The site on this target, an HTH MarR-type domain-containing protein from Pseudomonadota, poses a mixed chemical problem. Prolines and aromatic rings lie among acidic side chains and an arginine, so a binder has to cover nonpolar surface while accommodating charges of both signs. All structures and outcomes here are computed predictions rather than measurements.

Target sequence: MPDRARDKRTETASEGGAERLNELIGFHLRQASIFDLQGALSALAPTELRTVPVSVLMCIVEHPGLSAADTCRRLRIKRANIVPILSDLEKRGLIYRETDPGDQRIQHLFPTPEGAQTARTAFAALVAHEDRLLARLDPSERAMLRTLLTKIWQQS

Starting 77-residue minibinder: MSRRSRLKLKYLRRMVKLAQELLAKGKITKPPTHPSLKNFPSAIERFKRKVDNAKTEEEAKALVEEMKPFVEHVTSQ

Folding the sequences together gives this model.
Amino acid sequence: MPDRARDKRTETASEGGAERLNELIGFHLRQASIFDLQGALSALAPTELRTVPVSVLMCIVEHPGLSAADTCRRLRIKRANIVPILSDLEKRGLIYRETDPGDQRIQHLFPTPEGAQTARTAFAALVAHEDRLLARLDPSERAMLRTLLTKIWQQS
Amino acid sequence: MSRRSRLKLKYLRRMVKLAQELLAKGKITKPPTHPSLKNFPSAIERFKRKVDNAKTEEEAKALVEEMKPFVEHVTSQ
């Protein structure tokens, strides 16, 4: 290859890529979310559940009697994606279903006592993980971060 | 009253029944942390009465919220 081709590649690769990304808050959200997810999955390992199934379980514990459709709306999960999660939670004995007496197409979701305990264990593990993740932030900074993030993704 | 509210009351009755069974078997070994549960056998009977007597969606919804510490205590044994 001609020397000019190598020179151009070296110059264009050397210093420019990350500086403009650092200007974007979205780049930092992505990097932070990678750290959060890795730590959350490690913290949840004793439960044998990943983060989305834990969120589904916690939602059911907080709101006993929700339908699968209601749960999907609250967690912004597609209907097709929640089906295997609910099946797995049921197989593990963490939830049970009751068919709606007036419409057999609707099932209502309830936690078992084991499911409620698993949700408490998972939440405590996630709290401990977040304390480690956010150790450099004081309580005021953590409260502000929560407020700002909810403004971004929640519609009031 | 909605079908969802009737199912919620059924769930709460199951929790009251579980609490009664654990108490009778001597398996309520941890003290309650919530003040409303200080006399736990009395709390069981109070909530049994409230669940049995709930007639409206508003009462069922309020009971789900009121009984959260009770359910937490029962399921943490």
């Amino acid at each position: 290859m001609p020397d000019r081709a190598r020179d151009k590649r070296t110059e264009t690769a050397s210093e420019g890529g990350a500086e403009r990304l650092n200007e974007l808050i979205g780049f930092h959200l992505r990097q932070a979310s990678i750290f959060d997810l890795q730590g959350a999955l490690s913290a949840l390992a004793p439960t044998e559940l990943r983060t989305v199934p834990v969120s589904v379980l916690m939602c059911i514990v907080e709101h006993p009697g929700l339908s699968a459709a209601d749960t999907c709306r609250r967690l912004r999960i597609k209907r097709a994606n929640i089906v295997p999660i609910l099946s797995d939670l049921e197989k593990r004995g963490l939830i049970y279903r009751e068919t709606d007496p007036g419409d057999q197409r609707i099932q209502h979701l309830f936690p078992t006592p084991e499911g409620a305990q698993t949700a408490r264990t998972a939440f405590a593990a996630l709290v401990a993980h977040e304390d480690r993740l956010l150790a450099r932030l004081d309580p005021s900074e953590r409260a502000m971060l929560r407020t700002l993030l909810t403004k971004i993704w929640q519609q009031s | 009253m909605s079908r969802r509210s009737r199912l919620k009351l059924k769930y709460l009755r199951r929790m009251v029944k579980l609490a009664q069974e654990l108490l009778a078997k001597g398996k309520i070994t941890k003290p309650p942390t919530h003040p409303s549960l200080k006399n736990f056998p009395s709390a069981i009977e109070r909530f049994k009465r409230k669940v049995d007597n709930a007639k409206t969606e508003e009462e069922a919804k309020a009971l789900v919220e009121e009984m959260k510490p009770f359910v937490e205590h029962v399921t943490s044994q």

The binder's first helix lies across the target's strands and neighboring loops, while its third helix reaches target Glu62 and Arg120. Each candidate makes two mutations in the working design, meaning the best binder so far.

## Candidate 1

In the p.Lys10Arg/p.Tyr11Lys variant, predicted recognition of the target is far poorer than in the starting design. Originally, binder Lys10 forms a salt bridge with target Glu98, and binder Tyr11 rests against target Pro64, Phe110 and Pro111. The variant has no reliable pose. Arginine preserves the charge at position 10, so the likelier cost is trading an aromatic ring for a charge beside nonpolar surface.

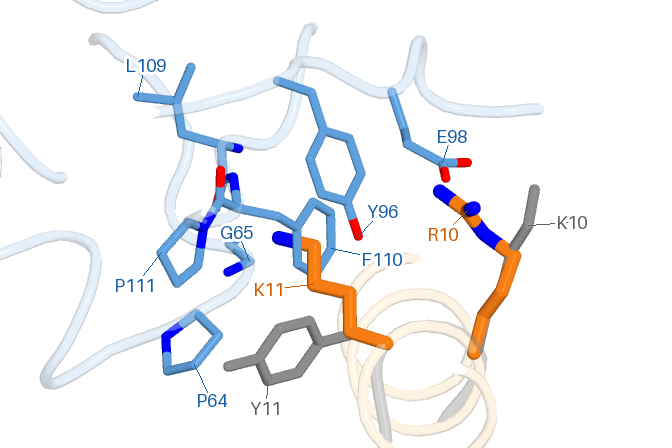
Mutations p.Lys10Arg/p.Tyr11Lys laid onto the earlier pose, with old side chains gray, new ones orange, and target residues, including Pro64, Glu98 and Phe110, blue. Here and below, any dashes link polar atoms that lie close in one sampled model; the text follows the consensus of the predictions, so the two can differ.

## Candidate 2

The p.Arg14Glu/p.Glu72Ala variant, set against the working design, is predicted to be a much weaker binder. Binder Arg14 lies against target Tyr96, hydrogen-bonds to it and pairs with target Glu98. Glu14 keeps no lasting contact, plausibly because the two acids repel. Binder Ala72 also only grazes target Arg120, which Glu72 leans on.

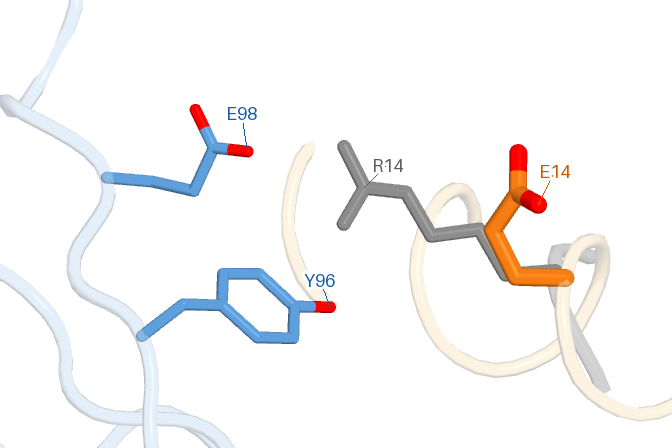
Mutation p.Arg14Glu beside target Tyr96 and Glu98.

## Candidate 3

The p.Thr75Asp/p.Ser76Gln variant's predicted affinity sinks far below that of the working design. Binder Thr75 touches target Pro113 and Ala116 and hydrogen-bonds to target Arg120 through both side chain and backbone. Asp75 retains only the Ala116 contact and the backbone bond. Binder Gln76 meets Arg120 more fully than serine does, but binder Leu18 loses target Pro113 and binder Lys68 loses target Glu62, suggesting a wider disturbance.

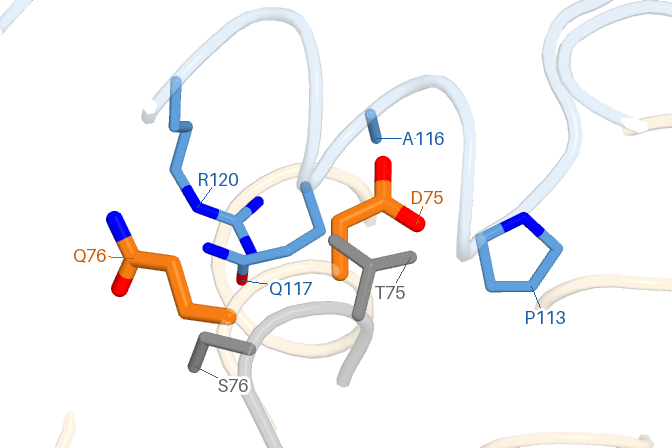
Mutations p.Thr75Asp/p.Ser76Gln beside target Pro113, Ala116, Gln117 and Arg120.

## Candidate 4

The p.Leu7Tyr/p.Arg14Tyr variant is modelled as a far weaker binder than the working design. Binder Leu7 normally sits against target Glu98, His108 and Phe110, but the variant cannot be placed with confidence. Tyrosine adds bulk and a hydroxyl at position 7 and cannot replace the salt bridge at position 14. Either could contribute.

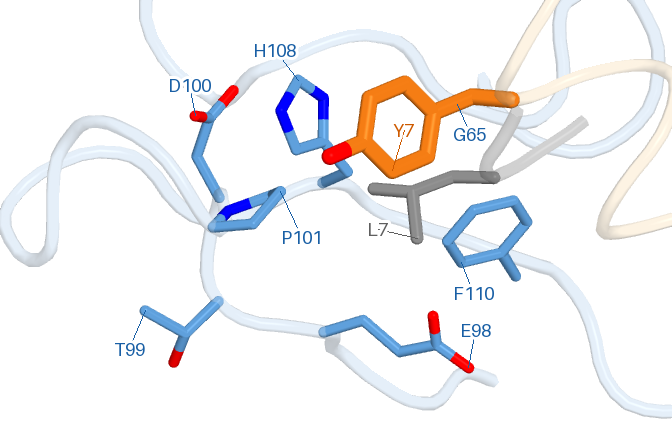
Mutation p.Leu7Tyr near target Glu98, His108 and Phe110.

## Candidate 5

For p.Tyr11Met/p.Arg14Met, the computed effect on binding is strongly unfavorable. No dependable pose emerges. Methionine is nonpolar, but it offers neither Tyr11's flat ring to target Pro64, Phe110 and Pro111 nor Arg14's charge to target Glu98, so hydrophobicity alone seems insufficient. The starting sequence remains the working design.

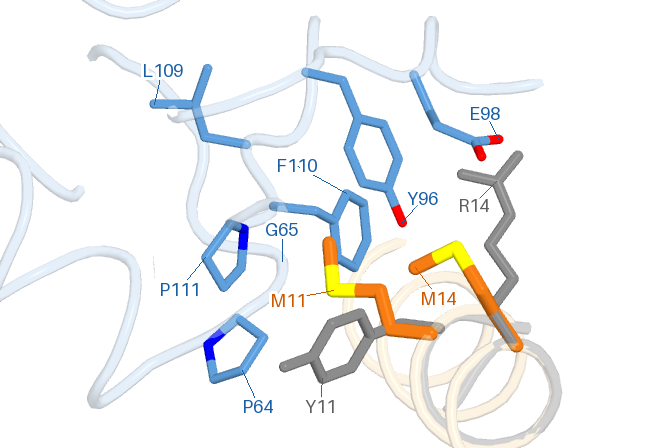
Mutations p.Tyr11Met/p.Arg14Met laid onto the earlier pose, near target Pro64, Tyr96, Glu98 and Phe110.

## Candidate 6

In terms of predicted binding, p.Arg3Asp/p.Lys8Asn is an improvement over the working design. Binder Lys8 only brushes target Pro64 and Phe110, whereas Asn8 hydrogen-bonds to the Pro64 backbone. Binder Arg4 gains a bond to the target Gly65 backbone and contact with target Leu66. Binder position 3 shifts from target Pro101 and Gly102 to Asp100 and Pro101, bringing like charges together. The new hydrogen bonds may outweigh that repulsion. Both mutations carry forward.

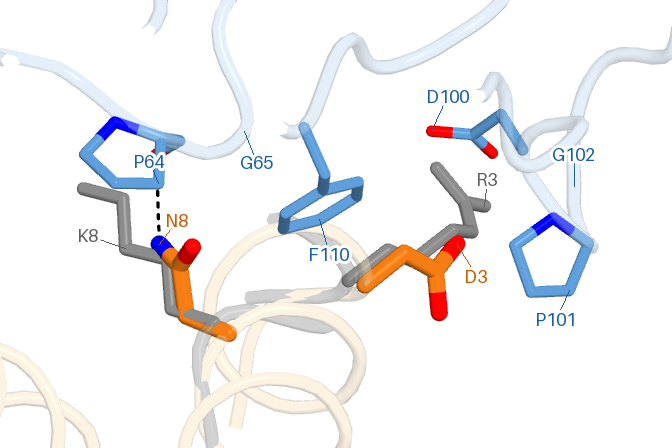
Mutations p.Arg3Asp/p.Lys8Asn near target Pro64, Asp100, Pro101 and Phe110.

## Candidate 7

In the p.Asp3Glu/p.Tyr11Trp variant, predicted recognition is improved over the working design. Binder Trp11 keeps tyrosine's contacts, reaches target Tyr96 and hydrogen-bonds to the target Pro111 backbone, as its larger ring and NH donor allow. Binder Glu3 still touches target Asp100 and Pro101, without the close approach of like charges. Either change could help, and both enter the working design.

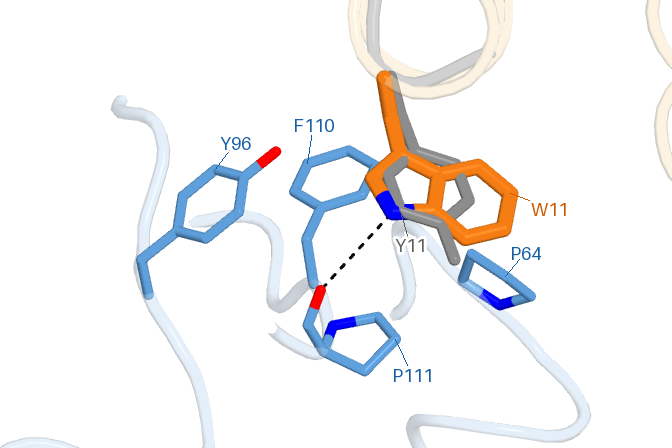
Mutation p.Tyr11Trp among target Pro64, Tyr96, Phe110 and Pro111.

## Candidate 8

The p.Arg4Pro/p.Arg14Gly variant, set against the working design, is expected to bind far more weakly. Binder Arg4 hydrogen-bonds to the backbone of target Pro64 and Gly65 and lies along target Gly65, Leu66 and His108. The variant lacks both this side chain and Arg14's, and has no trustworthy pose. Proline and glycine may also destabilize the first helix.

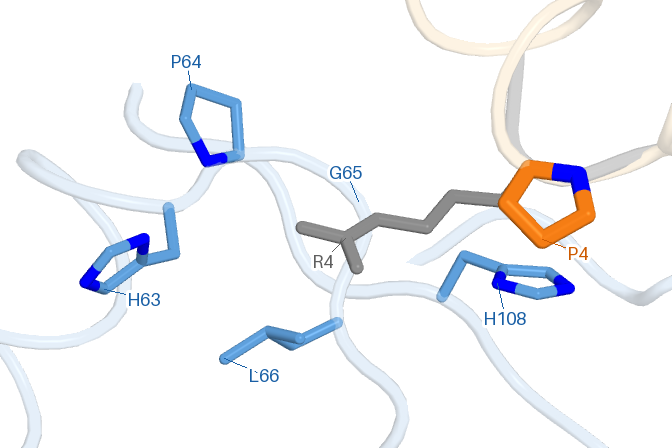
Mutation p.Arg4Pro near target Pro64, Gly65, Leu66 and His108.

## Candidate 9

The p.Leu18Val/p.Thr75Glu variant's computed affinity falls far below that of the working design. Binder Leu18 and Thr75 both meet target Pro113, from different helices. Shortening one and charging the other may uncover that proline, though the variant's placement is too uncertain to confirm this.

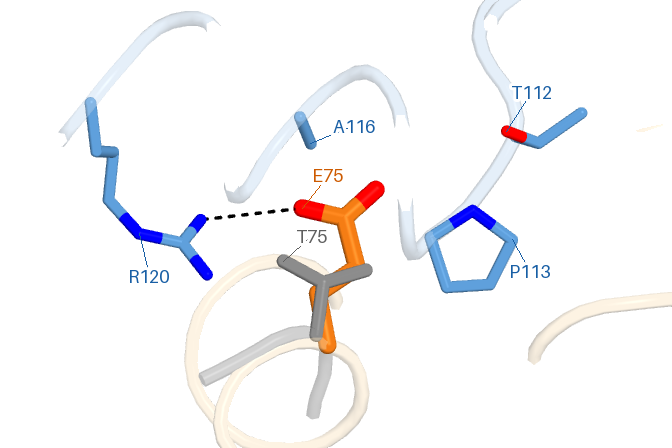
Mutation p.Thr75Glu near target Pro113, Ala116 and Arg120.

## Candidate 10

The p.Glu3Lys/p.Leu18Pro variant is predicted to be a much weaker binder than the working design. Binder Lys3 trades target Asp100 for Gly102 while keeping Pro101, and binder Pro18 scarcely reaches target Pro113. Binder Arg4 and Asn8 both lose their bonds to the target Pro64 backbone. Proline lacks the backbone NH that helices rely on, so distortion of the first helix is a plausible cause.

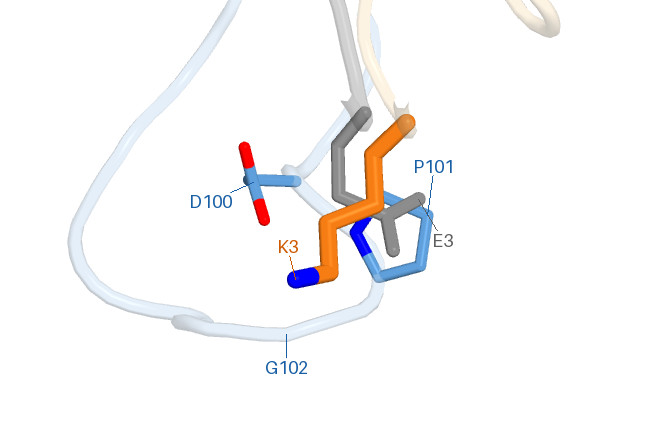
Mutation p.Glu3Lys beside target Asp100, Pro101 and Gly102.

## Candidate 11

For p.Glu3Ser/p.Leu7Phe, the computed effect on binding is roughly neutral. Binder Phe7 keeps leucine's partners and adds target Thr99 and Pro101. Meanwhile, binder Ser3 largely withdraws from target Asp100 and Pro101, and binder Arg4 loses target His108. Gains and losses may cancel, and the working design stays unchanged.

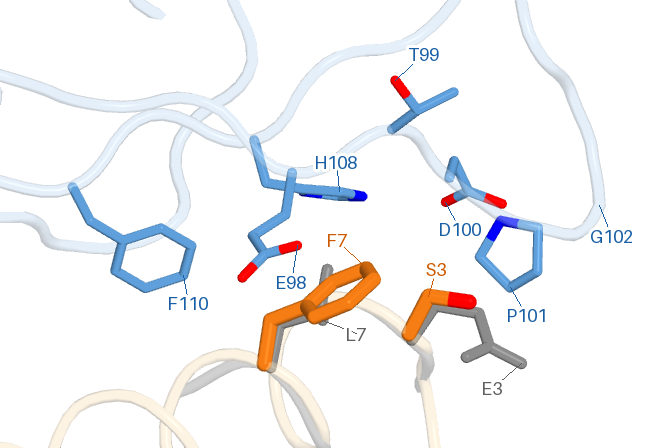
Mutations p.Glu3Ser/p.Leu7Phe near target Glu98, Pro101, His108 and Phe110.

## Candidate 12

In terms of predicted binding, p.Leu7Val/p.Ser76Thr is a large step backward. The variant finds no convincing pose. Binder Ser76 only skims target Gln117 and Arg120, so suspicion falls on position 7. Valine is shorter than leucine and less suited to a helix, and may fail to reach target Glu98, His108 and Phe110.

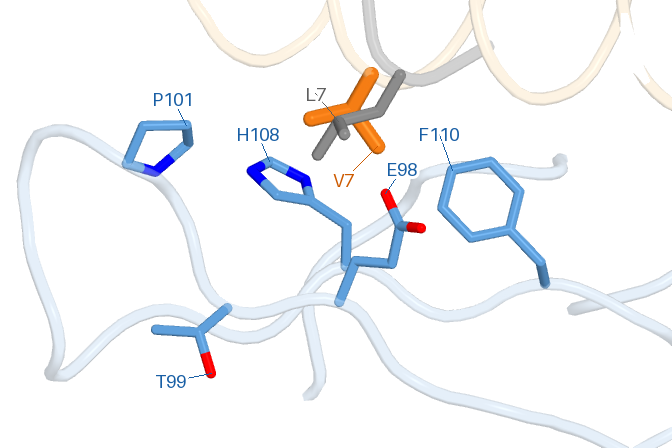
Mutation p.Leu7Val near target Glu98, His108 and Phe110.

## Candidate 13

In the p.Arg4Tyr/p.Lys68Glu variant, modelled recognition is far poorer than in the working design. Binder Tyr4 keeps the bond to target Pro64 and still touches Gly65 and Leu66, but loses the Gly65 bond and His108 contact. Binder Glu68 gives up lysine's salt bridge and backbone bond with target Glu62, plausibly through charge repulsion. The two effects cannot be separated.

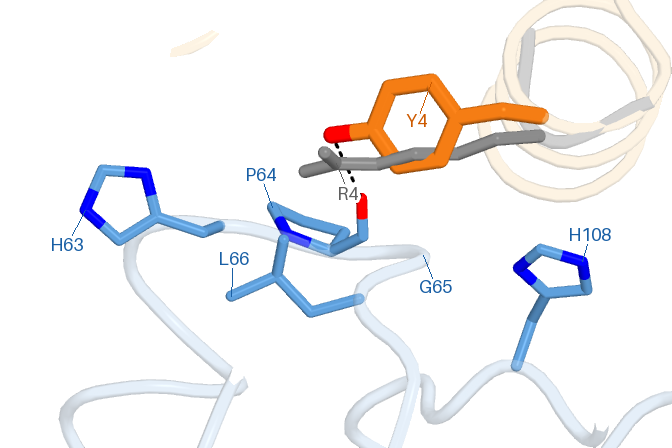
Mutation p.Arg4Tyr near target Pro64, Gly65, Leu66 and His108.

## Candidate 14

The p.Glu3Gly/p.Asn8Gln variant's predicted affinity rises above that of the working design. The longer binder Gln8 preserves the bond to the target Pro64 backbone and adds contact with target Phe110. Binder Gly3 hardly meets target Asp100 and Pro101, but binder Leu7 now reaches that proline. However, binder Arg4 loses its bond to target Pro64, and binder Trp11 loses target Tyr96 and its bond to Pro111, so contacts only partly explain the gain. Both mutations carry forward.

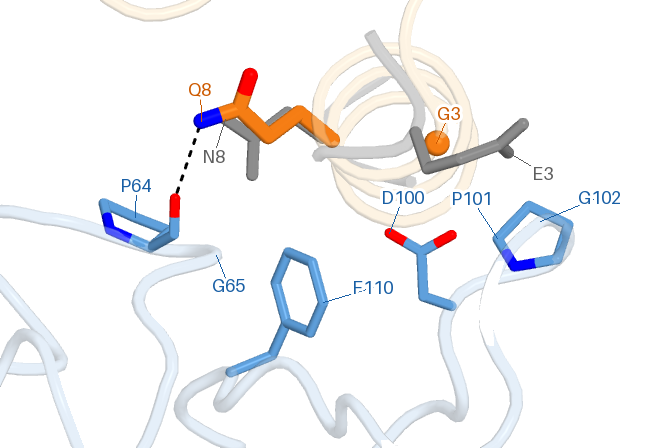
Mutations p.Glu3Gly/p.Asn8Gln near target Pro64, Asp100, Pro101 and Phe110.

## Candidate 15

The p.Met15Glu/p.Glu21Arg variant is about the same as the working design in predicted binding. Binder Met15 by now only grazes target Pro113, and Glu15 has no steady partner. Neither residue at binder position 21 engages the target, so there appears to be little to lose. Neither mutation is kept.

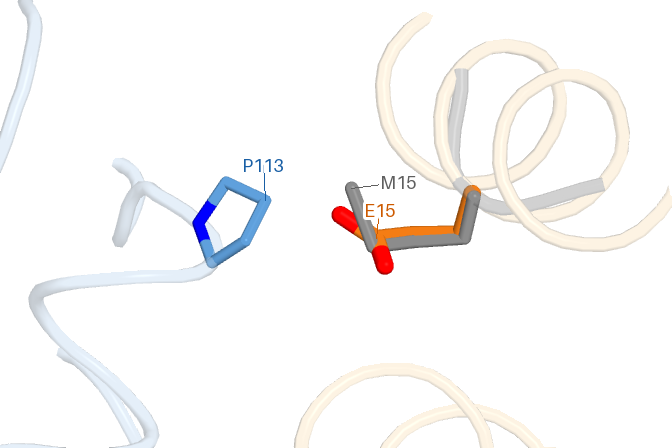
Mutation p.Met15Glu near target Pro113.

## Candidate 16

For p.Gln8Ile/p.Thr75Glu, the computed effect on binding is unfavorable. Binder Ile8 still touches target Phe110, but its side chain cannot hydrogen-bond to target Pro64. Binder Glu75, like Asp75 earlier, loses target Pro113 and the side-chain bond to target Arg120. Binder Lys68 also loses its bond to the target Glu62 backbone, and added packing of binder Lys10 against target Glu98 apparently does not compensate.

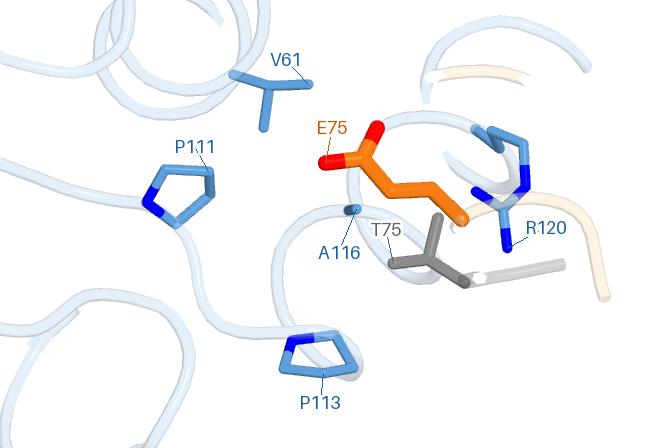
Mutation p.Thr75Glu near target Pro111, Pro113, Ala116 and Arg120.

## What the predictions favor

Candidate 14 is the best design overall. It differs from the start by p.Arg3Gly/p.Lys8Gln/p.Tyr11Trp, has a confidently modelled interface and is predicted to bind far better.

Final sequence: MSGRSRLQLKWLRRMVKLAQELLAKGKITKPPTHPSLKNFPSAIERFKRKVDNAKTEEEAKALVEEMKPFVEHVTSQ

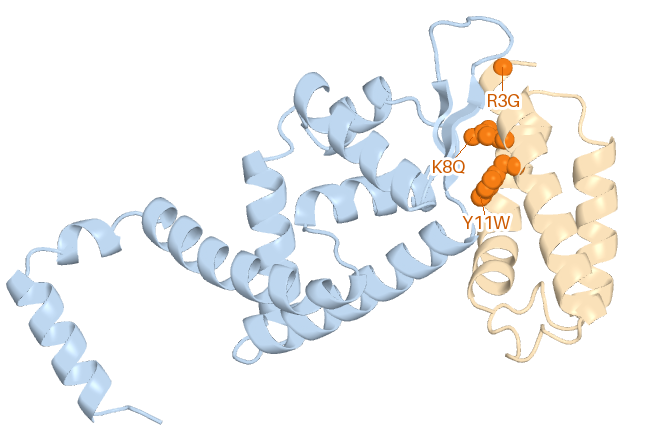
The whole final complex, with the target pale blue, the binder pale orange and side chains that differ from the start as orange spheres.

Because mutations come in pairs, preferences at single positions are inferences. Along the binder's first helix, the predictions favor leucine or phenylalanine at 7, an amide at 8 that bonds to the target Pro64 backbone, and an aromatic ring at 11, tryptophan in the best design, over target Pro64, Phe110 and Pro111. Binder Lys10 and Arg14 complement target Glu98, binder Arg4 lies against target Gly65 and His108, and binder Leu18 covers target Pro113. On the third helix, the predictions favor Lys68 beside target Glu62, and Thr75, whose methyl and hydroxyl groups suit target Pro113, Ala116 and Arg120.

Binder positions 3, 15 and 21 appear more forgiving. The predictions argue against replacing binder Arg14, removing the ring at 11, using valine or tyrosine at 7, placing acids at 68 or 75, and putting proline into the first helix.